Interviewer: A phenylalanine sits in a loop at the binding site on our target, ribonuclease P protein component 4 from a Thermoplasmatota archaeon. These are the sequences.

Target: MARRVKKKVQQQIGEKRINRLFTVAKHQAKQGNIDYANNATRIARRIAMKTTQSLPKHYKHLLCKHCHHYLYPPITCRTRIDNGMKTITCFHCQKHSRYPYKPRK

Starting nanobody, numbered sequentially: QVQLVESGGGLVQPGGSLRLSCAASRSVSSFLLYGWYRQAPGKERESVASHTKGSPPWYADSVKGRFTISRDNAKNTVYLQMNSLKPEDTAVYYCTTLLSPTNKLSWGQGTQVTVSS

Folding the sequences together gives this model.
């Protein structure tokens, strides 16, 4: 009982901290402080790991799947959509990531 | 590791034009990204225009249609052509670049643009 309650509380606190860190990352990237944005999301990833949580999918898509740096088009990455596929080129590691893309009509 | 020096700022009346230049200490053809930020007094910095290899130039909505980013590889220079200037464009303008797989933009020292009658 007590051990499970503490873990759930820790996960709730971690989730709130993760949300704030991604807000900070967006703000810093918009201002050109790319290293600060990367540091904020690195801390968010560490929180998720320590609390045995997965990052929400919409935050996972803001990180390069190769180097985990923050993706903020057009400053830190390039996004291209072609024939149902989304290709992201990360400027930090210069690797390409491809995802299925399903436009909503 | 790259030095960027802006020039071409100054005082101009509303509706006027200015061309900002950014001289680079390395070949601008090697830049992964080059761009311009601006910061008005009491406001946060904002990206105004940027260009990466393989993509069209990007512009902030507030300047789209009035500003044009370009480069001259032979002169190792990046430009920002600013037309139809408004008082809201008053700011210090900074040239920026991302040279290689670092996670940090390089910044110039800035050039003042003042749009006032």
């Amino acid at each position: 009982m007590a051990r499970r309650v503490k873990k759930k509380v820790q996960q709730q606190i971690g989730e709130k901290r993760i949300n704030r860190l991604f807000t900070v990352a967006k703000h810093q990237a918009k201002q050109g402080n790319i290293d600060y944005a990367n540091n904020a999301t690195r801390i968010a990833r560490r929180i998720a790991m320590k609390t045995t949580q997965s990052l929400p999918k919409h935050y996972k898509h803001l990180l390069c799947k190769h180097c985990h740096h923050y993706l903020y088009p057009p400053i830190t990455c390039r996004t291209r959509i072609d024939n149902g596929m989304k290709t992201i080129t990360c400027f930090h590691c210069q690797k390409h990531s491809r995802y299925p893309y399903k436009p909503r009509k | 590791q790259v030095q960027l020096v802006e020039s071409g700022g100054g005082l101009v009346q509303p509706g006027g034009s200015l061309r900002l230049s950014c001289a680079a200490s390395r070949s601008v053809s090697s830049f992964l990204l080059y761009g311009w930020y601006r910061q008005a007094p009491g406001k946060e910095r904002e990206s105004v225009a940027s260009h990466t290899k393989g993509s069209p130039p990007w512009y902030a909505d507030s300047v789209k249609g009035r500003f044009t980013i370009s480069r001259d590889n032979a002169k190792n220079t990046v430009y920002l052509q600013m037309n139809s200037l408004k008082p809201e464009d008053t700011a210090v303008y900074y040239c920026t670049t991302l040279l290689s797989p670092t996670n940090k933009l390089s910044w110039g020292q800035g050039t003042q643009v003042t749009v006032s009658s």

How does the nanobody meet that residue?

Designer: Its L32, T52 and L98 rest against that phenylalanine, the target's F91. All structures and binding outcomes here are computed predictions, not measurements. Every substitution is in the nanobody and is compared with the baseline, the best design so far.

Interviewer: Does the S50->M variant bind more tightly than the starting design?

Designer: No, it is predicted to bind less tightly. S50 in CDR2 only grazes the target's P74 and I75, and the variant has no reliable pose. Methionine may be too long for that space.

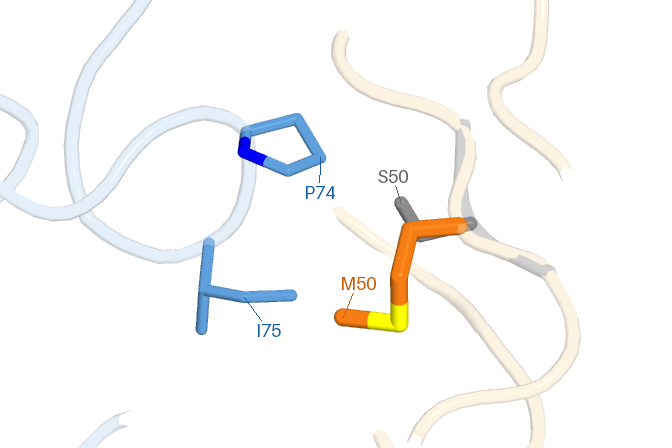
S50->M overlaid on the baseline pose near P74 and I75, with the old side chain gray, the new one orange and target residues blue. Only one of the repeated predictions is pictured each time, with dashes for its possible hydrogen bonds; some don't hold up in repeat predictions, and the text doesn't count them.

Interviewer: Would S55->Q with L105->D outcompete the baseline?

Designer: No, the predictions suggest it would lose. S55 lies against the target's R78, and L105 in CDR3 against its G32 and I34. No dependable pose emerges. A charge on that nonpolar patch could be costly, but either substitution may be responsible.

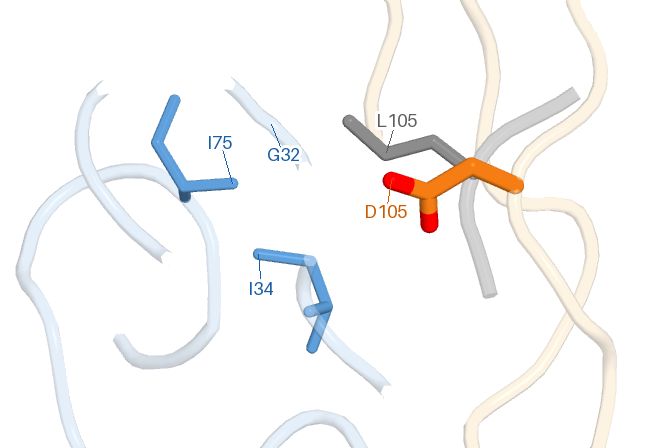
L105->D overlaid on the baseline pose beside target G32, I34 and I75.

Interviewer: Should K53->Q with S100->I be avoided?

Designer: Yes, predicted binding drops. K53 hydrogen-bonds to the target's R78 through its backbone, which glutamine could also do, and S100 just brushes the target's Q94. The variant's placement is uncertain, and these contacts don't explain the loss.

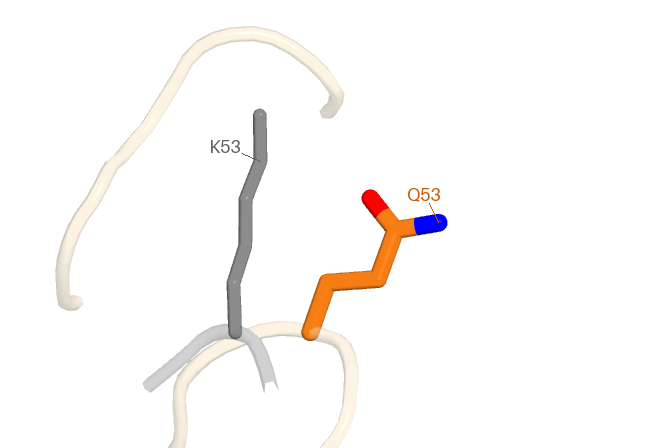
K53->Q overlaid on the baseline pose, with no target residue close enough to draw.

Interviewer: Say what L98->Y does to the interaction.

Designer: It tightens the modelled interaction greatly and joins the baseline. This CDR3 position trades contact with the target's F91 for its T76, while the nanobody's K104 gains contact with the target's D35. The larger, aromatic side chain may seat the loop better.

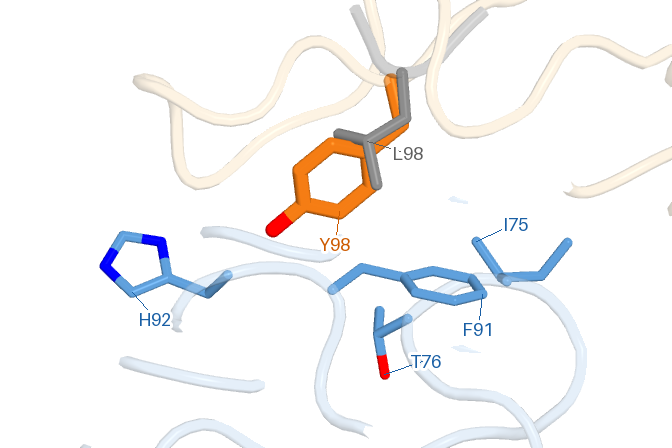
L98->Y among target I75, T76, F91 and H92.

Interviewer: With T52->S, Y98->L and K104->R, is binding tighter than the new baseline's?

Designer: No, predicted binding is weaker. S52 still touches the target's F91, R104 keeps the salt bridge to its D35, and L98 returns from T76 to F91. The nanobody's L32 also loses F91. Giving up tyrosine is the likely cost, given the previous round.

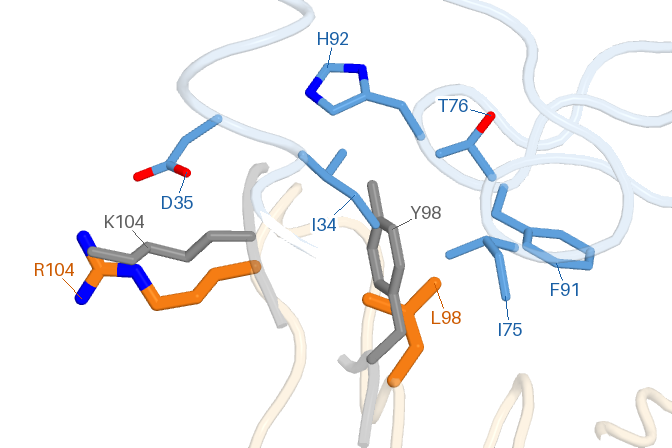
K104->R and Y98->L with target D35, T76 and F91.

Interviewer: Would L33->M, Y98->H and S100->P together outcompete the baseline?

Designer: Probably not; the predictions look evenly matched, so the baseline stays. M33 in CDR1 keeps the target's I75 and adds F91, and H98 moves from T76 to F91. P100 touches the target's Q94 but gives up serine's hydrogen bond to it. Gains and losses may cancel.

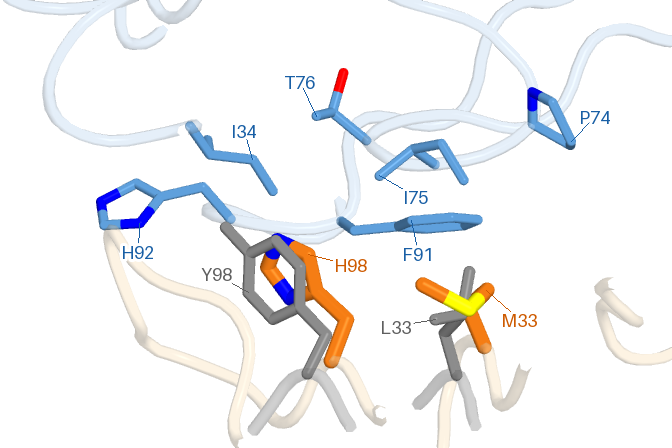
Y98->H and L33->M near target I75, T76 and F91.

Interviewer: Should Y98->K be avoided?

Designer: Yes, predicted binding drops sharply. Tyrosine sits against the target's T76, while the lysine variant has no credible pose. Considering leucine and histidine too, I infer that a ring suits this position and a flexible, charged chain does not.

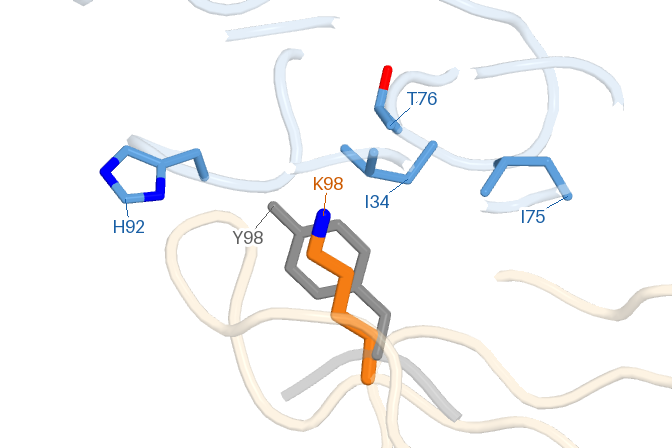
Y98->K overlaid on the baseline pose near target I75, T76 and H92.

Interviewer: What do G54->Q, S55->Y and S100->N do to the interaction?

Designer: Nothing notable; the modelled interaction holds, and they are not kept. Q54 makes only glancing contact. Y55 goes from skimming the target's R78 to lying against R78, R80 and T89, with a hydrogen bond to T89. N100 switches its hydrogen bond from the target's Q94 to the H92 backbone. But the nanobody's L32 loses F91 and its K53 loses the bond to R78, perhaps offsetting the additions.

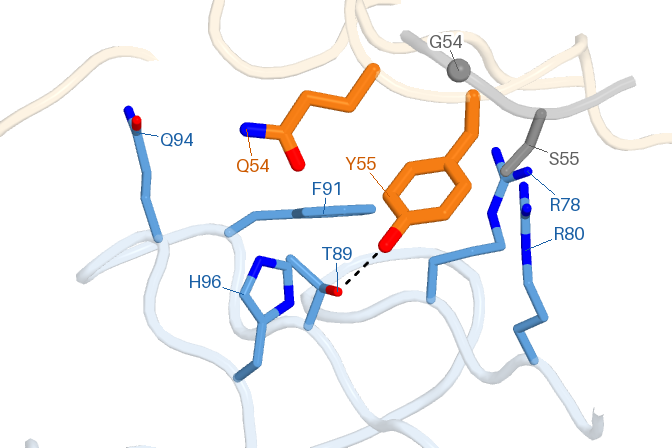
S55->Y and G54->Q near target R78, R80, T89 and Q94.

Interviewer: Does L33->E with S50->T bind more tightly than the baseline?

Designer: No, far less tightly by prediction. L33 covers the target's I75, with S50 close to P74 and I75, and the variant finds no convincing pose. A carboxylate against isoleucine seems unfavorable, though threonine may contribute.

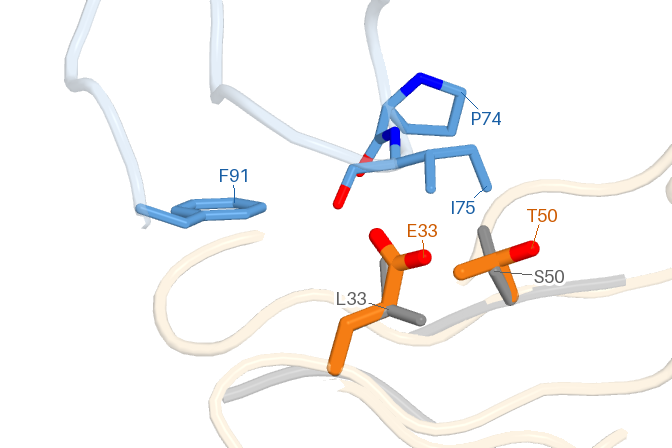
L33->E and S50->T overlaid on the baseline pose by target P74, I75 and F91.

Interviewer: Would L105->Y outcompete the baseline?

Designer: No, it is expected to lose heavily. Leucine nestles against the target's G32 and I75, whereas tyrosine yields no trustworthy pose. The broad, rigid ring may not fit there.

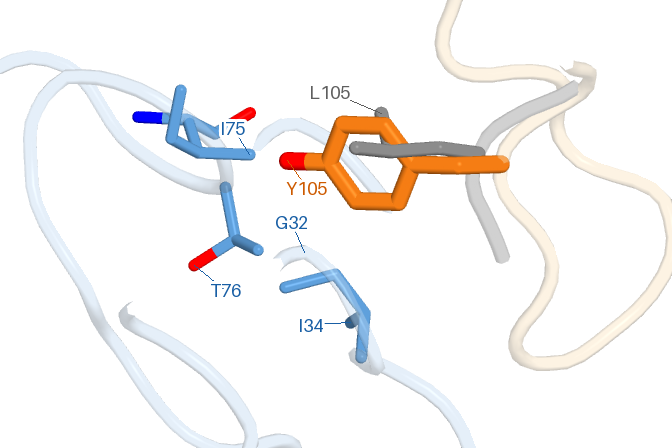
L105->Y overlaid on the baseline pose beside target G32, I34 and I75.

Interviewer: Should K104->R alone be avoided?

Designer: Not necessarily; it is neutral in the predictions, and the baseline stands. Arginine packs less against the target's D35 than lysine does but preserves the salt bridge, as both are positively charged.

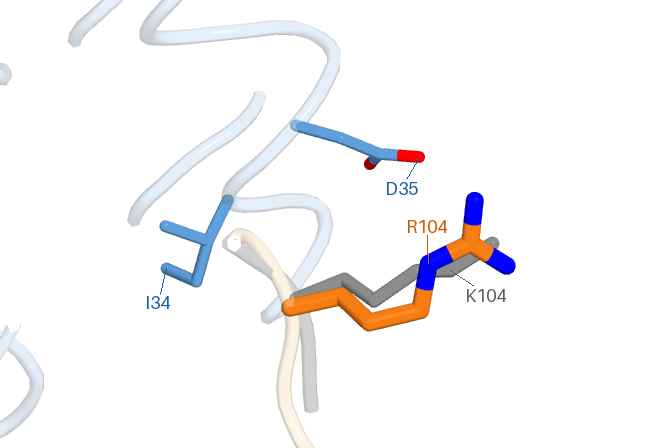
K104->R beside target I34 and D35.

Interviewer: Say what L33->D, S100->W and L105->F do together.

Designer: They greatly loosen the predicted interaction. L33 and L105 both contact the target's I75, and S100 hydrogen-bonds to its Q94. The variant cannot be placed with confidence. An acid at 33 and a ring at 105 echo earlier losses, but no substitution is isolated.

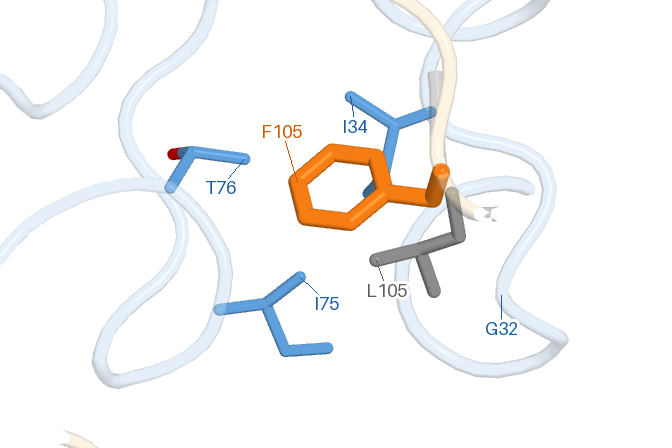
L105->F near target G32, I34 and I75.

Interviewer: Is binding tighter with L32->K, G54->V and K104->I?

Designer: No, it is predicted to be much weaker. In the baseline, L32 leans on the target's F91, G54 skims its R78 and K104 pairs with its D35. No reliable pose remains. Putting a charge beside the phenylalanine or removing one beside the aspartate could each hurt.

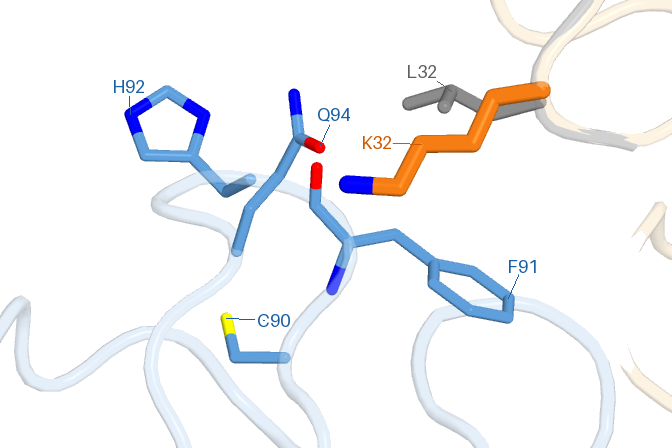
L32->K overlaid on the baseline pose near target F91, H92 and Q94.

Interviewer: Would L33->M with K104->R outcompete the baseline?

Designer: Yes, the predictions suggest it would, and both are carried forward. M33 spans the target's I75 and F91, where leucine reaches only I75. R104 loses the D35 salt bridge, but the nanobody's T102 and N103 gain hydrogen bonds to the target's H92 and N38. Since arginine alone is neutral, methionine's flexible, nonpolar reach probably helps, though perhaps only in this pairing.

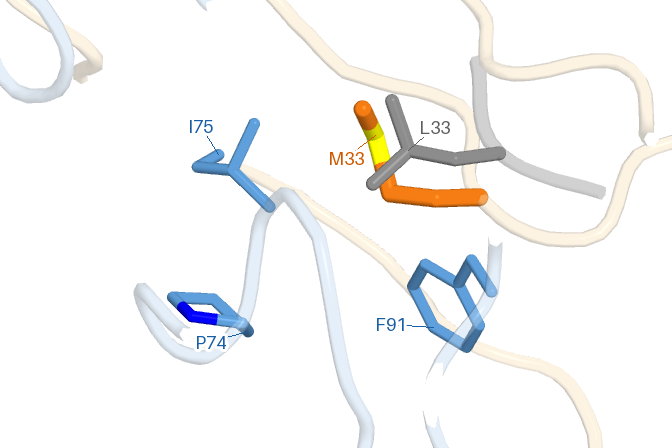
L33->M with target P74, I75 and F91.

Interviewer: Should T102->S be avoided?

Designer: Not necessarily; predicted binding is about the same, and threonine stays. Both residues hydrogen-bond to the target's H92 through their backbone, so the methyl group seems dispensable.

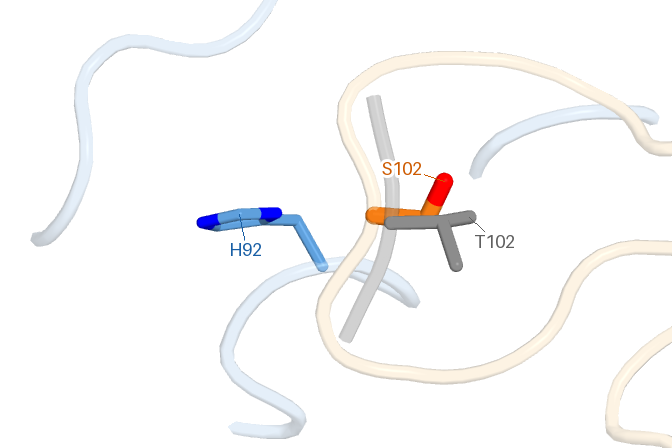
T102->S beside target H92.

Interviewer: What do T52->P, W58->E and S100->P do to the interaction?

Designer: They tighten the modelled interaction and enter the baseline. P52 keeps the target's F91 and adds P74, and E58 touches P74 as tryptophan does. P100 gives up serine's hydrogen bonds to the target's F91, H92 and Q94, leaving only light contact. The prolines may stiffen their loops favorably, but the credit cannot be divided.

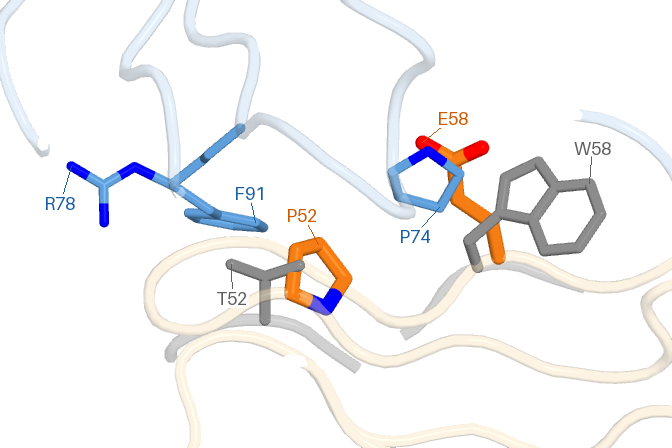
T52->P and W58->E near target P74, R78 and F91.

Interviewer: Which design is best overall?

Designer: This one, carrying L33->M, T52->P, W58->E, L98->Y, S100->P and K104->R. It has a confident pose and is predicted to bind far better than the start.

Final nanobody: QVQLVESGGGLVQPGGSLRLSCAASRSVSSFLMYGWYRQAPGKERESVASHPKGSPPEYADSVKGRFTISRDNAKNTVYLQMNSLKPEDTAVYYCTTYLPPTNRLSWGQGTQVTVSS

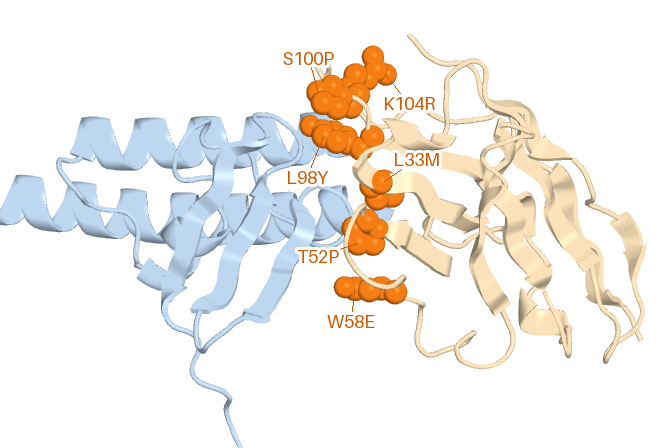
The final complex, with the target pale blue, the nanobody pale orange and side chains that differ from the start as orange spheres.

Interviewer: What does this target want from a binder?

Designer: The predictions favor nonpolar and aromatic cover over the target's P74, I75 and F91, supplied by the nanobody's L32, M33, P52, Y98 and L105. Tyrosine at 98 is the clearest single gain, and in the final model it rests on the target's F91 and H92.

Around that core, they favor a positive side chain at 104, where arginine ends up forming the salt bridge with the target's D35. The nanobody's K53 backbone bonds to the target's R78, while its framework residues Y37, E44, R45 and W107 hold the target's H27 and Q31 to N33.

The predictions disfavor lysine at 98, methionine at 50 and tyrosine at 105. With less certainty, because these come in combinations, they also argue against lysine at 32, acids at 33 or 105, and phenylalanine at 105.